# A designed minibinder against a GIY-YIG domain-containing protein from Bacteria

Target sequence: MDDAYVYILRCSDNSLYTGWTNDIKNRLDKHNKGKGAKYTRARRPCKLVFYKKVNNKNKAMQIEYRIKRLNKKYKENIVDNFDRKKLELID

Starting binder sequence: EEEDRDEDDESDDEIRAEIEKKMAKNRKKYKKMAKKIIENPEEIKELDIDELLDLLIAAGETHPELNEKIMKAFLRKISEEDDDDEESQ

Computed backbone of the complex, before any changes:
Amino acid sequence: MDDAYVYILRCSDNSLYTGWTNDIKNRLDKHNKGKGAKYTRARRPCKLVFYKKVNNKNKAMQIEYRIKRLNKKYKENIVDNFDRKKLELID
Amino acid sequence: EEEDRDEDDESDDEIRAEIEKKMAKNRKKYKKMAKKIIENPEEIKELDIDELLDLLIAAGETHPELNEKIMKAFLRKISEEDDDDEESQ
């Protein structure tokens, strides 16, 4: 029963970061406090612009890895088509 | 952009290496599948999220005309799968 999520952040230089986590709020807080990743630390603040709940850590990591390998235009397409009302549900 | 290989957890590096090997092995499979989907487009609906991503990566070099269909199917799948909780036991 472990919830897992794949997510994308919009960073301060307008770039995108893809990650996975069990807890989106905690992970976003870590990124913005400079405790998340080298990439996001240098590019704070970062905003959540996409997430997807998946069945487990293994699935999250598989999807995360694949999204990271997509051209930026496809990542932007994912973000552009994400229902922004869903960002309010993870409050 | 390029990522740090040790960002989240060092134990995960082995898992990521296995995912990379699996995707490399699957590349020929999904290039062949792209050809089949041109002949029978309804097969794209039977793929799950990670298969659609593998197909998008593999087909992007050889069959870029499929990319919009693959992406559309992926976006539909990713928006629909929030309801799996009904089957939890």

The structures and binding outcomes described here were all computed from predicted interfaces; none has been measured.

## Helices 1 and 4

With Glu7Leu/Ile19Val/Phe74Arg, the binder may well bind the target less avidly than the parent sequence, here the starting design. The mutant was dropped. In helix 4, Phe74 had packed on target Ile78, whereas Arg74 made no steady contact. In helix 1, Val19 kept target Gln62 and Tyr65 and gained Arg66, but lost Met61. Leu7, in the N-terminal loop, touched nothing steadily. A charged side chain probably suited the nonpolar Ile78 site poorly, although the whole pose also shifted.

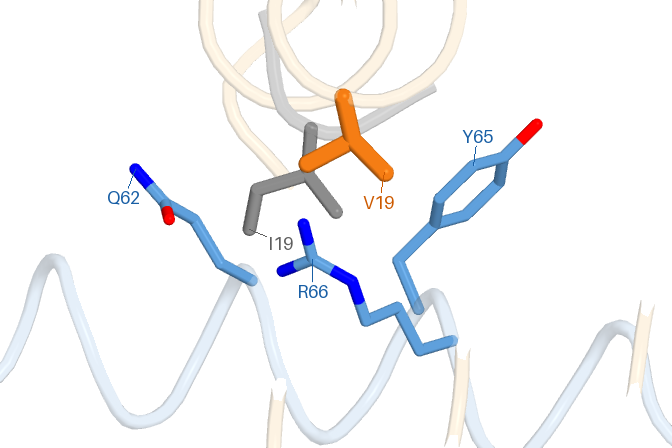
Close-up of Ile19Val with target Gln62, Tyr65 and Arg66, the old binder laid onto the new pose; the old side chain is gray, the new one orange and the target's residues blue. Each close-up shows one of several predicted models, with close polar atoms joined by dashes; the discussion ignores those that don't recur across predictions.

The Glu2Ile/Asn67Tyr mutant was predicted to bind with no gain and no loss, so the parent sequence stayed as it was. Asn67, in helix 4, had packed on target Tyr74 and hydrogen-bonded to it. Tyr67 still packed there but moved its hydrogen bond to target Asn77. Residue 2, in the N-terminal loop, lacked steady contact in either form. One polar contact seems to have been exchanged for another of similar value.

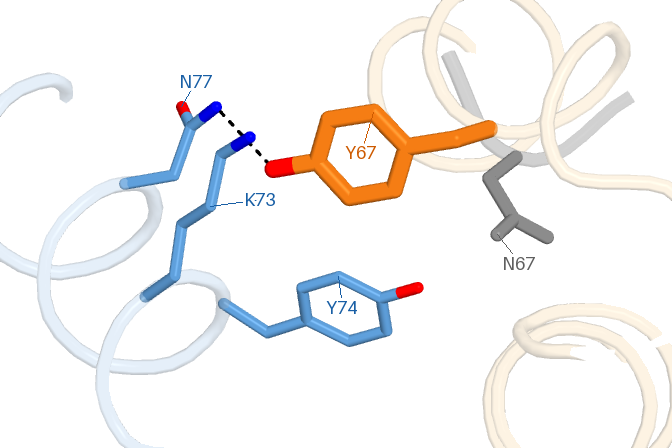
Close-up of Asn67Tyr with target Lys73, Tyr74 and Asn77.

Upon Arg16Tyr/Asp84Asn/Asp85Glu, the complex with the target was predicted to form more readily, and all three mutations entered the parent sequence. Arg16, in helix 1, had packed only on target Met61. Tyr16 packed on Met61, Glu64 and Tyr65 and hydrogen-bonded to Glu64, perhaps because it combines an aromatic ring with a polar hydroxyl. In the C-terminal loop, residue 85 lost its salt bridge with target Lys53, while Glu3 of the binder gained salt bridges with target Lys68 and Lys75. The mutations were not separated, so the gain belongs to the set.

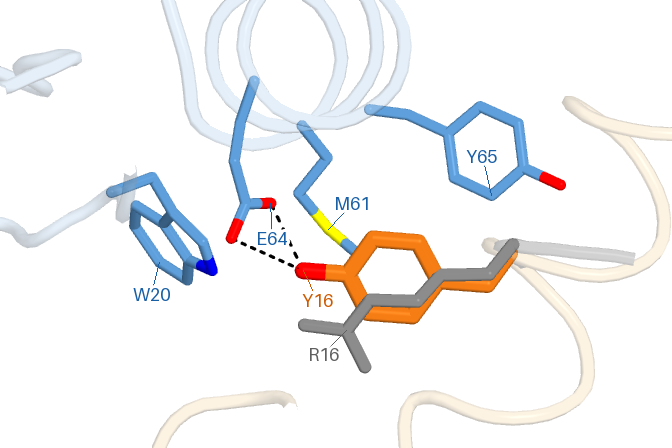
Close-up of Arg16Tyr with target Trp20, Met61, Glu64 and Tyr65.

Model output for Ile15Val/Met71Tyr/Gln89Met: impaired binding to the target. The parent sequence was kept. Met71, in helix 4, had packed on target Tyr74, Asn77 and Ile78. Tyr71 gained side-chain hydrogen bonds to the backbone of Tyr74 and Ile78 but no longer packed on Ile78. Val15, in helix 1, still packed on target Met61, and residue 89 had no steady contact before or after. The new hydrogen bonds may not have repaid the lost nonpolar contact.

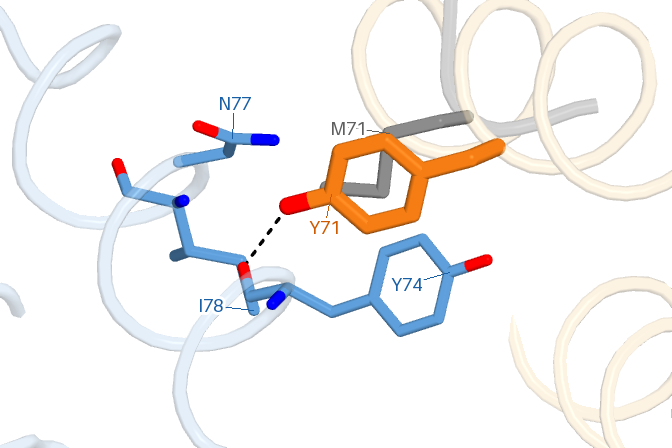
Close-up of Met71Tyr with target Tyr74, Asn77 and Ile78.

## The N-terminal loop and helix 3

With Glu7Thr/Leu75Phe, the binder may well bind the target just as the parent sequence did; neither mutation was carried forward. Glu7 had paired with target Arg41, packed on Gly36 and Ala37, and bonded to Gly36 backbone to backbone. Thr7 kept none of this, and neighbouring Glu3 lost several contacts too. In helix 4, Phe75 kept target Ile78 and Asn81 and added Asn77. The larger aromatic side chain may have offset the losses in the loop.

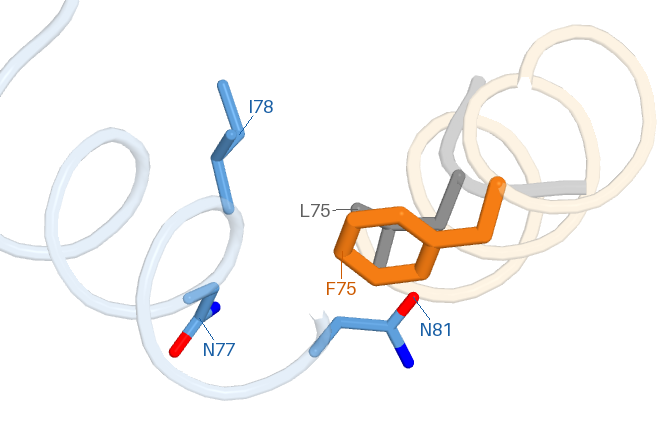
Close-up of Leu75Phe with target Asn77, Ile78 and Asn81.

The Asp9Met/Leu53Met/Glu81Arg mutant was predicted to bind the target worse and was set aside. Asp9, in the N-terminal loop, had formed a salt bridge with target Arg27; Met9 packed on Trp20 instead. In helix 3, Leu53 had packed on target Arg66 and Leu70, and Met53 exchanged Leu70 for Ile67. Residue 81 made only slight contact with target Lys52 in both forms. Losing a negative charge beside Arg27 is a plausible cost, but the three mutations cannot be told apart.

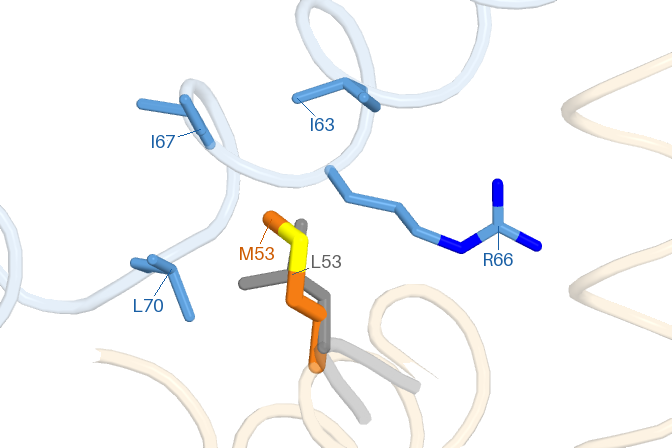
Close-up of Leu53Met with target Ile63, Arg66, Ile67 and Leu70.

Upon Glu20Asp/Asp83Gly, the complex with the target was predicted to form as readily as before, and the parent sequence did not change. Glu20, in helix 1, had packed on target Tyr65. The shorter Asp20 still packed there and also hydrogen-bonded to it. Residue 83, in the C-terminal loop, had no steady contact in either form. Keeping the same charge at position 20 probably left the local chemistry much as it was.

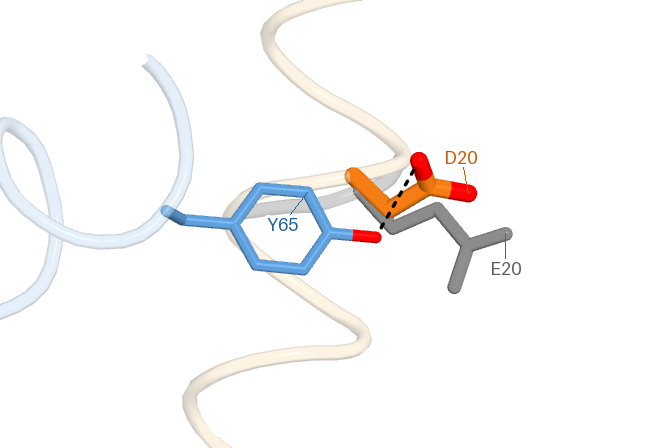
Close-up of Glu20Asp with target Tyr65.

Model output for Arg5Phe/Asp6Glu/Asp54Asn: impaired binding to the target. None of these mutations was kept. Asp6, in the N-terminal loop, had formed a salt bridge with target Arg27 and hydrogen bonds to Tyr7 and Tyr17. Glu6 made no steady contact, nor did Phe5, whose predecessor Arg5 had touched the target only lightly. In helix 3, Asn54 still hydrogen-bonded to target Arg66 but lost the salt bridge. Glu6 kept the charge, so its extra length may have been what fitted badly, though the pose shifted as well.

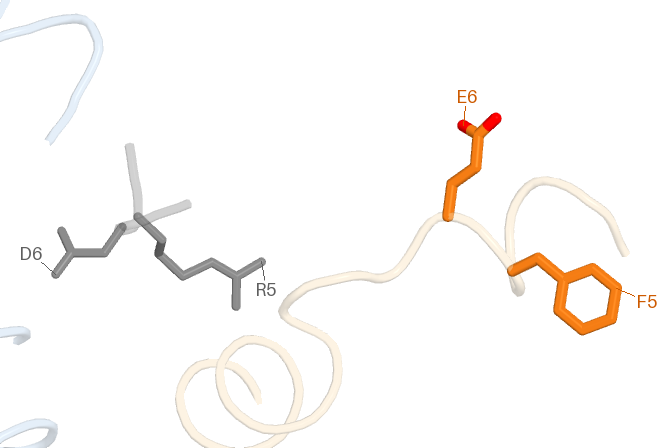
Close-up of Arg5Phe and Asp6Glu, the old binder laid onto the new pose, with no target residue close enough to be drawn.

With Glu7Asp/Glu20Trp/Leu53Met, the binder may well bind the target less avidly, and the parent sequence was retained. Asp7 lost the contacts Glu7 had made with target Gly36, Ala37 and Arg41. Trp20, in helix 1, packed on target Arg69 as well as Tyr65. Met53, in helix 3, gained Ile63 and Ile67 but lost Leu70. The added packing apparently did not make up for the weakened loop, where Glu3 also lost contacts as the pose shifted.

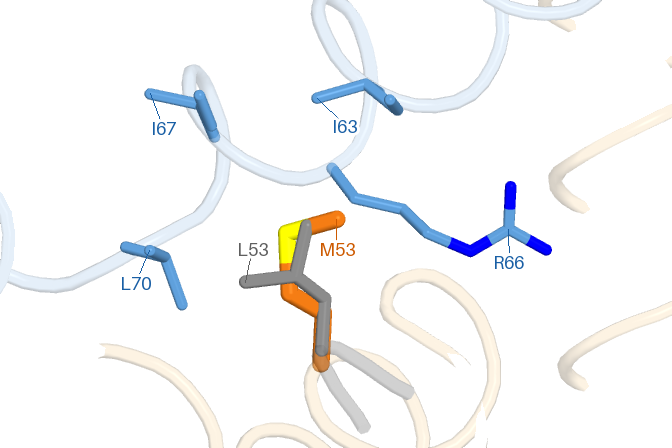
Close-up of Leu53Met with target Ile63, Arg66, Ile67 and Leu70, from the mutant that also carried Glu7Asp and Glu20Trp.

The Glu1Arg/Asp6Asn/Asp8Met mutant was predicted to bind with no gain and no loss, and was not carried forward. All three residues sit in the N-terminal loop. Arg1 lost the salt bridge Glu1 had made with target Arg43, and Met8 lost those of Asp8 with Arg27 and Lys30. Asn6 gave up its salt bridge with Arg27 but hydrogen-bonded to that residue and to the backbone of Trp20. These polar contacts may have compensated for the missing charges.

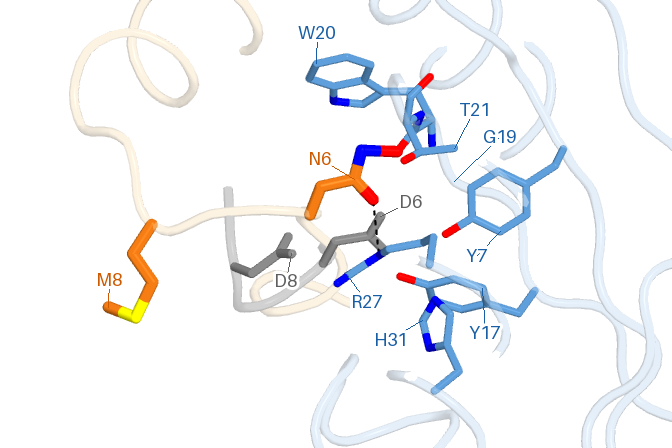
Close-up of Asp6Asn and Asp8Met with target residues including Tyr17, Trp20, Thr21 and Arg27.

## Helices 3 and 4

Upon Ser11Glu/Gly60Gln/Asn67Ala, the complex with the target was predicted to form more readily, and all three mutations joined the parent sequence. Gly60, in helix 3, had made no steady contact. The side chain of Gln60 hydrogen-bonded to the backbone of target Arg69 and Asn71 and packed on Leu70, Asn71 and Tyr74. Ala67, in helix 4, gave up the hydrogen bond to Tyr74, and residue 11, in helix 1, had no steady contact in either form. Gln60 probably helped by offering a polar side chain where glycine has none, but it was not tested alone.

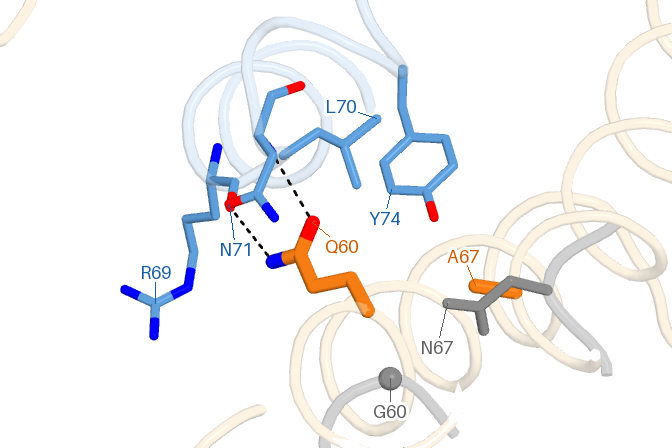
Close-up of Gly60Gln and Asn67Ala with target Arg69, Leu70, Asn71 and Tyr74.

Model output for Glu68Arg/Met71Leu: unaltered binding to the target. The parent sequence stood. Both residues lie in helix 4. Glu68 had formed a salt bridge with target Lys73, which Arg68 lost. Leu71 packed on the same three target residues as Met71: Tyr74, Asn77 and Ile78. Elsewhere, binder Ile49 and Leu53 gained packing on target Ile63, which may have balanced the lost salt bridge.

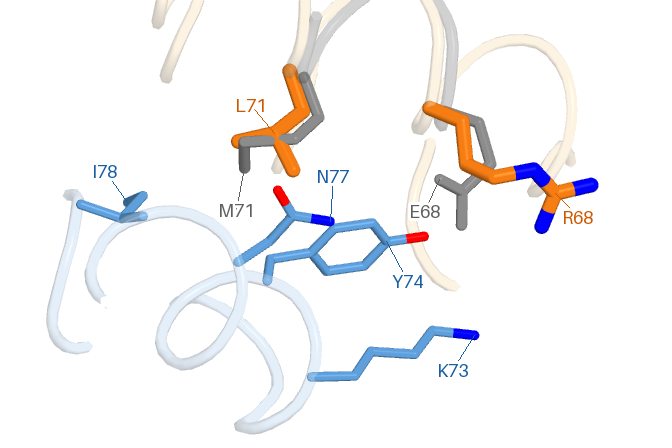
Close-up of Glu68Arg and Met71Leu with target Lys73, Tyr74, Asn77 and Ile78.

With Asp4Thr/Leu53Phe/Asp82Glu, the binder may well bind the target just as before; the parent sequence was left alone. Asp4, in the N-terminal loop, had made backbone hydrogen bonds to target Tyr17 and Lys68 and side-chain hydrogen bonds to the backbone of Lys38 and Tyr39. Thr4 made only light contact. Phe53, in helix 3, kept Arg66 and added Ile67 and Leu70, while Glu82 preserved the salt bridge with target Lys86. The broader packing of Phe53 may have covered the loss at position 4.

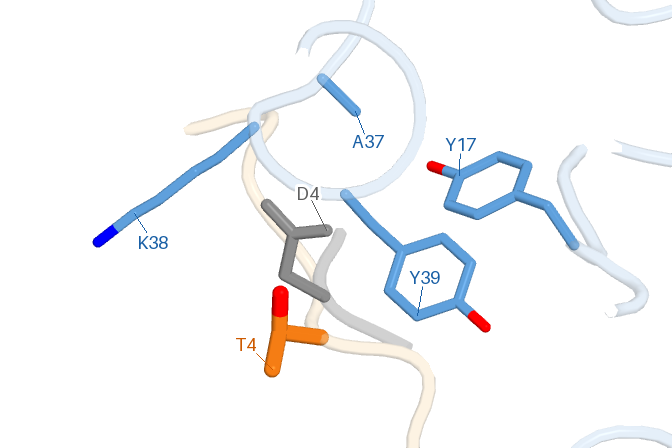
Close-up of Asp4Thr with target Tyr17, Ala37, Lys38 and Tyr39.

## The N-terminal loop and helix 1

The Asp4Glu/Asp12Lys/Ile19Lys mutant was predicted to bind the target worse and was discarded. Glu4 lost all the steady contacts of Asp4. In helix 1, Asp12 had formed a salt bridge with target Lys57 and packed on Met61, but Lys12 did neither. Lys19 kept Tyr65 while losing Met61 and Gln62. Putting positive charge near Lys57 was probably unfavourable, though the share of each mutation is unknown.

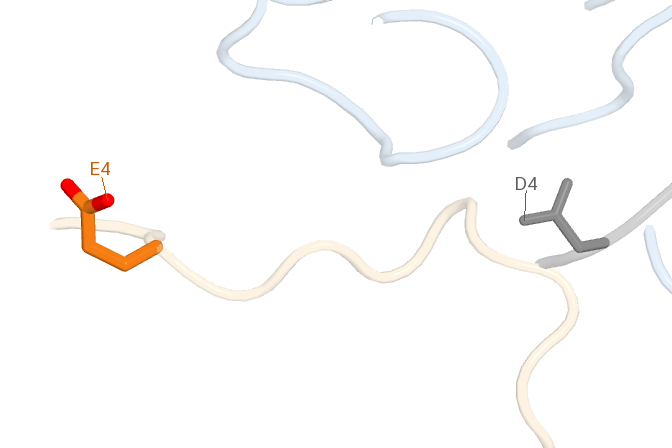
Close-up of Asp4Glu, the old binder laid onto the new pose, with no target residue close enough to be drawn.

Upon Glu3Phe/Asp6Arg/Ala67Glu, the complex with the target was predicted to form less readily, and the parent sequence was kept. Glu3 had formed salt bridges with target Lys68 and Lys75; Phe3 made no steady contact. Arg6 packed on target Trp20 and Arg27 but replaced a salt bridge to Arg27 with a like charge, a likely source of repulsion. In helix 4, Glu67 did gain a salt bridge with target Lys73 and a hydrogen bond to Tyr74, yet the set as a whole fell short.

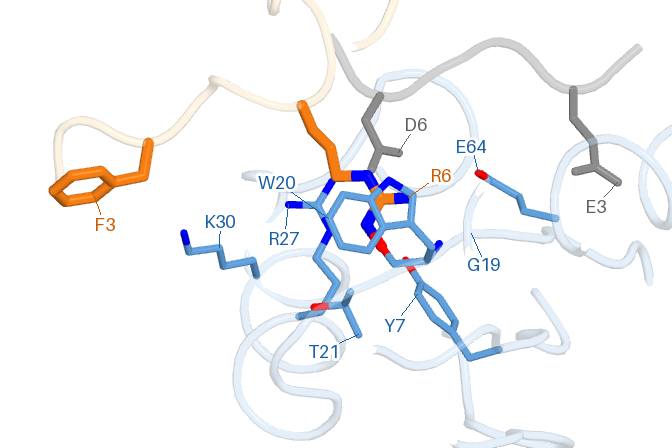
Close-up of Glu3Phe and Asp6Arg with target residues including Trp20, Arg27 and Lys30, the old binder laid onto the new pose.

Model output for Glu7Gln/Asp12Ser/Glu68Met: unaltered binding to the target. No mutation was carried forward. Gln7 lost the salt bridge with target Arg41 and packed on Trp20. Ser12 only grazed Lys57 and Met61, and Met68 exchanged a salt bridge with Lys73 for packing on Tyr74. Glu3 also lost its salt bridges. The contacts do not explain why so many losses left the prediction level.

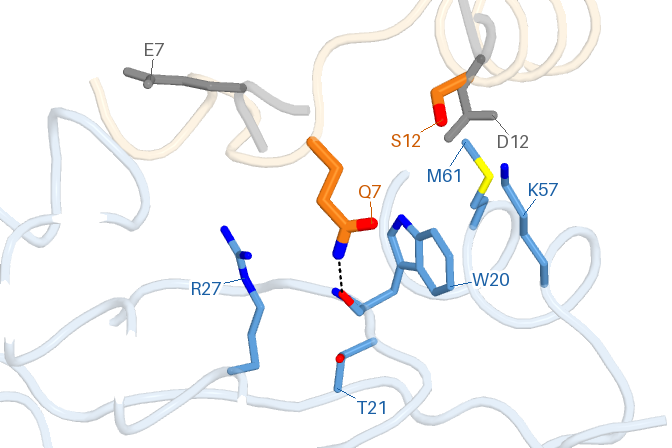
Close-up of Glu7Gln and Asp12Ser with target residues including Trp20, Arg27, Lys57 and Met61, the old binder laid onto the new pose.

With Arg5Val/Tyr16Phe/Ser88Val, the binder may well bind the target less avidly, so the parent sequence kept Tyr16. Phe16 still packed on target Met61 and Tyr65 but lost Glu64, including the hydrogen bond, as expected for a side chain without a hydroxyl. Val5 lost a light contact, and residue 88 had no steady contact in either form. Glu3 also lost contacts, so Phe16 may not be the only cause.

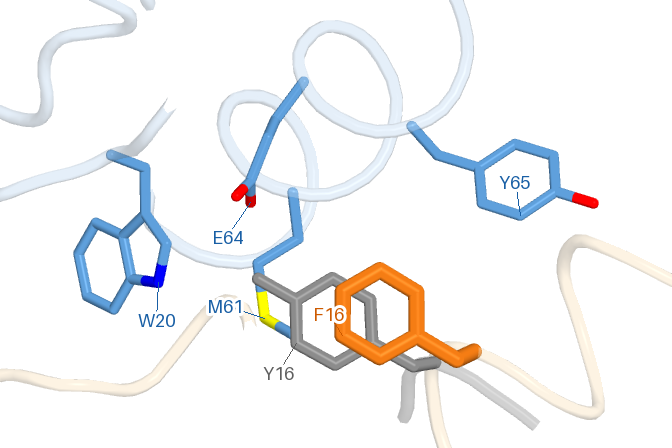
Close-up of Tyr16Phe with target Trp20, Met61, Glu64 and Tyr65.

## Helix 3 and the helix 1 and 4 contacts

The Glu1Asp/Asp50Phe mutant was predicted to bind the target better, and both mutations entered the parent sequence. Asp50, in helix 3, had formed a salt bridge with target Lys59. Phe50 gave that up and packed on Lys59, Gln62 and Ile63. At the N-terminus, Asp1 formed a salt bridge with target Arg43, where Glu1 had only lightly touched Tyr39. The aromatic side chain probably gained from the nonpolar Ile63, but the two mutations were not separated.

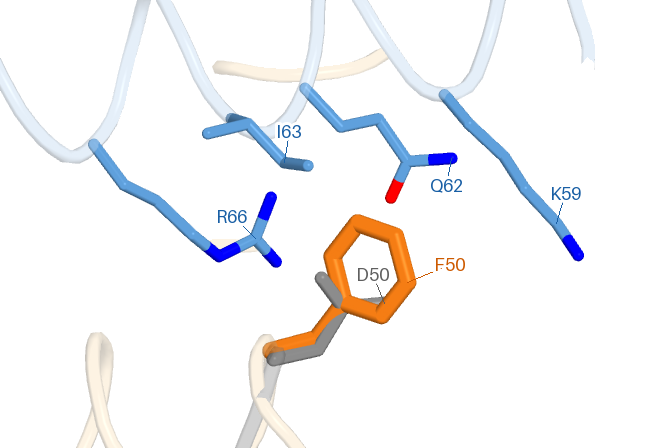
Close-up of Asp50Phe with target Lys59, Gln62, Ile63 and Arg66.

Upon Asp12Gln/Ile19Leu/Met71Ala, the complex with the target was predicted to form less readily, and the parent sequence was unchanged. Ala71, in helix 4, packed only on target Tyr74, losing Asn77 and Ile78. In helix 1, Leu19 kept Gln62 and Tyr65 but lost Met61, and Gln12 exchanged the salt bridge with Lys57 for packing on Trp20. Alanine is probably too small to fill the space Met71 had occupied.

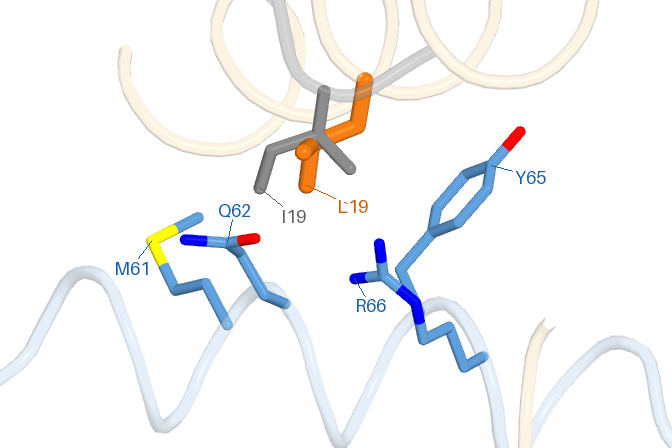
Close-up of Ile19Leu with target Met61, Gln62, Tyr65 and Arg66.

## The final complex

The overall best design carried Glu1Asp, Ser11Glu, Arg16Tyr, Asp50Phe, Gly60Gln, Asn67Ala, Asp84Asn and Asp85Glu, and was predicted to bind far better than the starting design.

Final binder sequence: DEEDRDEDDEEDDEIYAEIEKKMAKNRKKYKKMAKKIIENPEEIKELDIFELLDLLIAAQETHPELAEKIMKAFLRKISEEDDNEEESQ

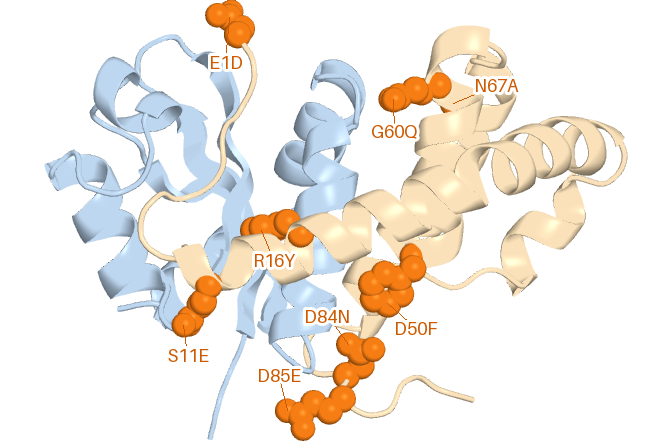
The whole final complex, with the target pale blue, the binder pale orange, and the side chains that differ from the start shown as orange spheres.

## What this target wants from a binder

The predictions favored an acidic N-terminal loop facing the target's basic residues. Asp1, Glu3, Asp4, Asp6, Glu7 and Asp8 met Arg27, Lys30, Arg41, Arg43, Lys68 and Lys75 through salt bridges, hydrogen bonds or both. Not every contact was essential: sets with Thr4, Asn6, Thr7, Gln7 or Met8 held level. Those with Glu4, Glu6 or Arg6 fell, so neither added length nor positive charge looks advisable there.

In helix 1, Tyr16 was favored over both Arg and Phe, and Ile19 was best left alone, since every set with Val, Leu or Lys there did worse. At position 12, Ser was tolerated but sets with Lys or Gln were not.

In helix 3, the predictions favored Phe50 and Gln60. Position 53 accepted Phe, while both sets with Met there lost ground. In helix 4, position 71 wants a medium-sized nonpolar side chain: Met and Leu served, whereas sets with Tyr or Ala fell. Phe74 is better not replaced by Arg. Most of these mutations were tested in company, so each lesson about a single position remains tentative.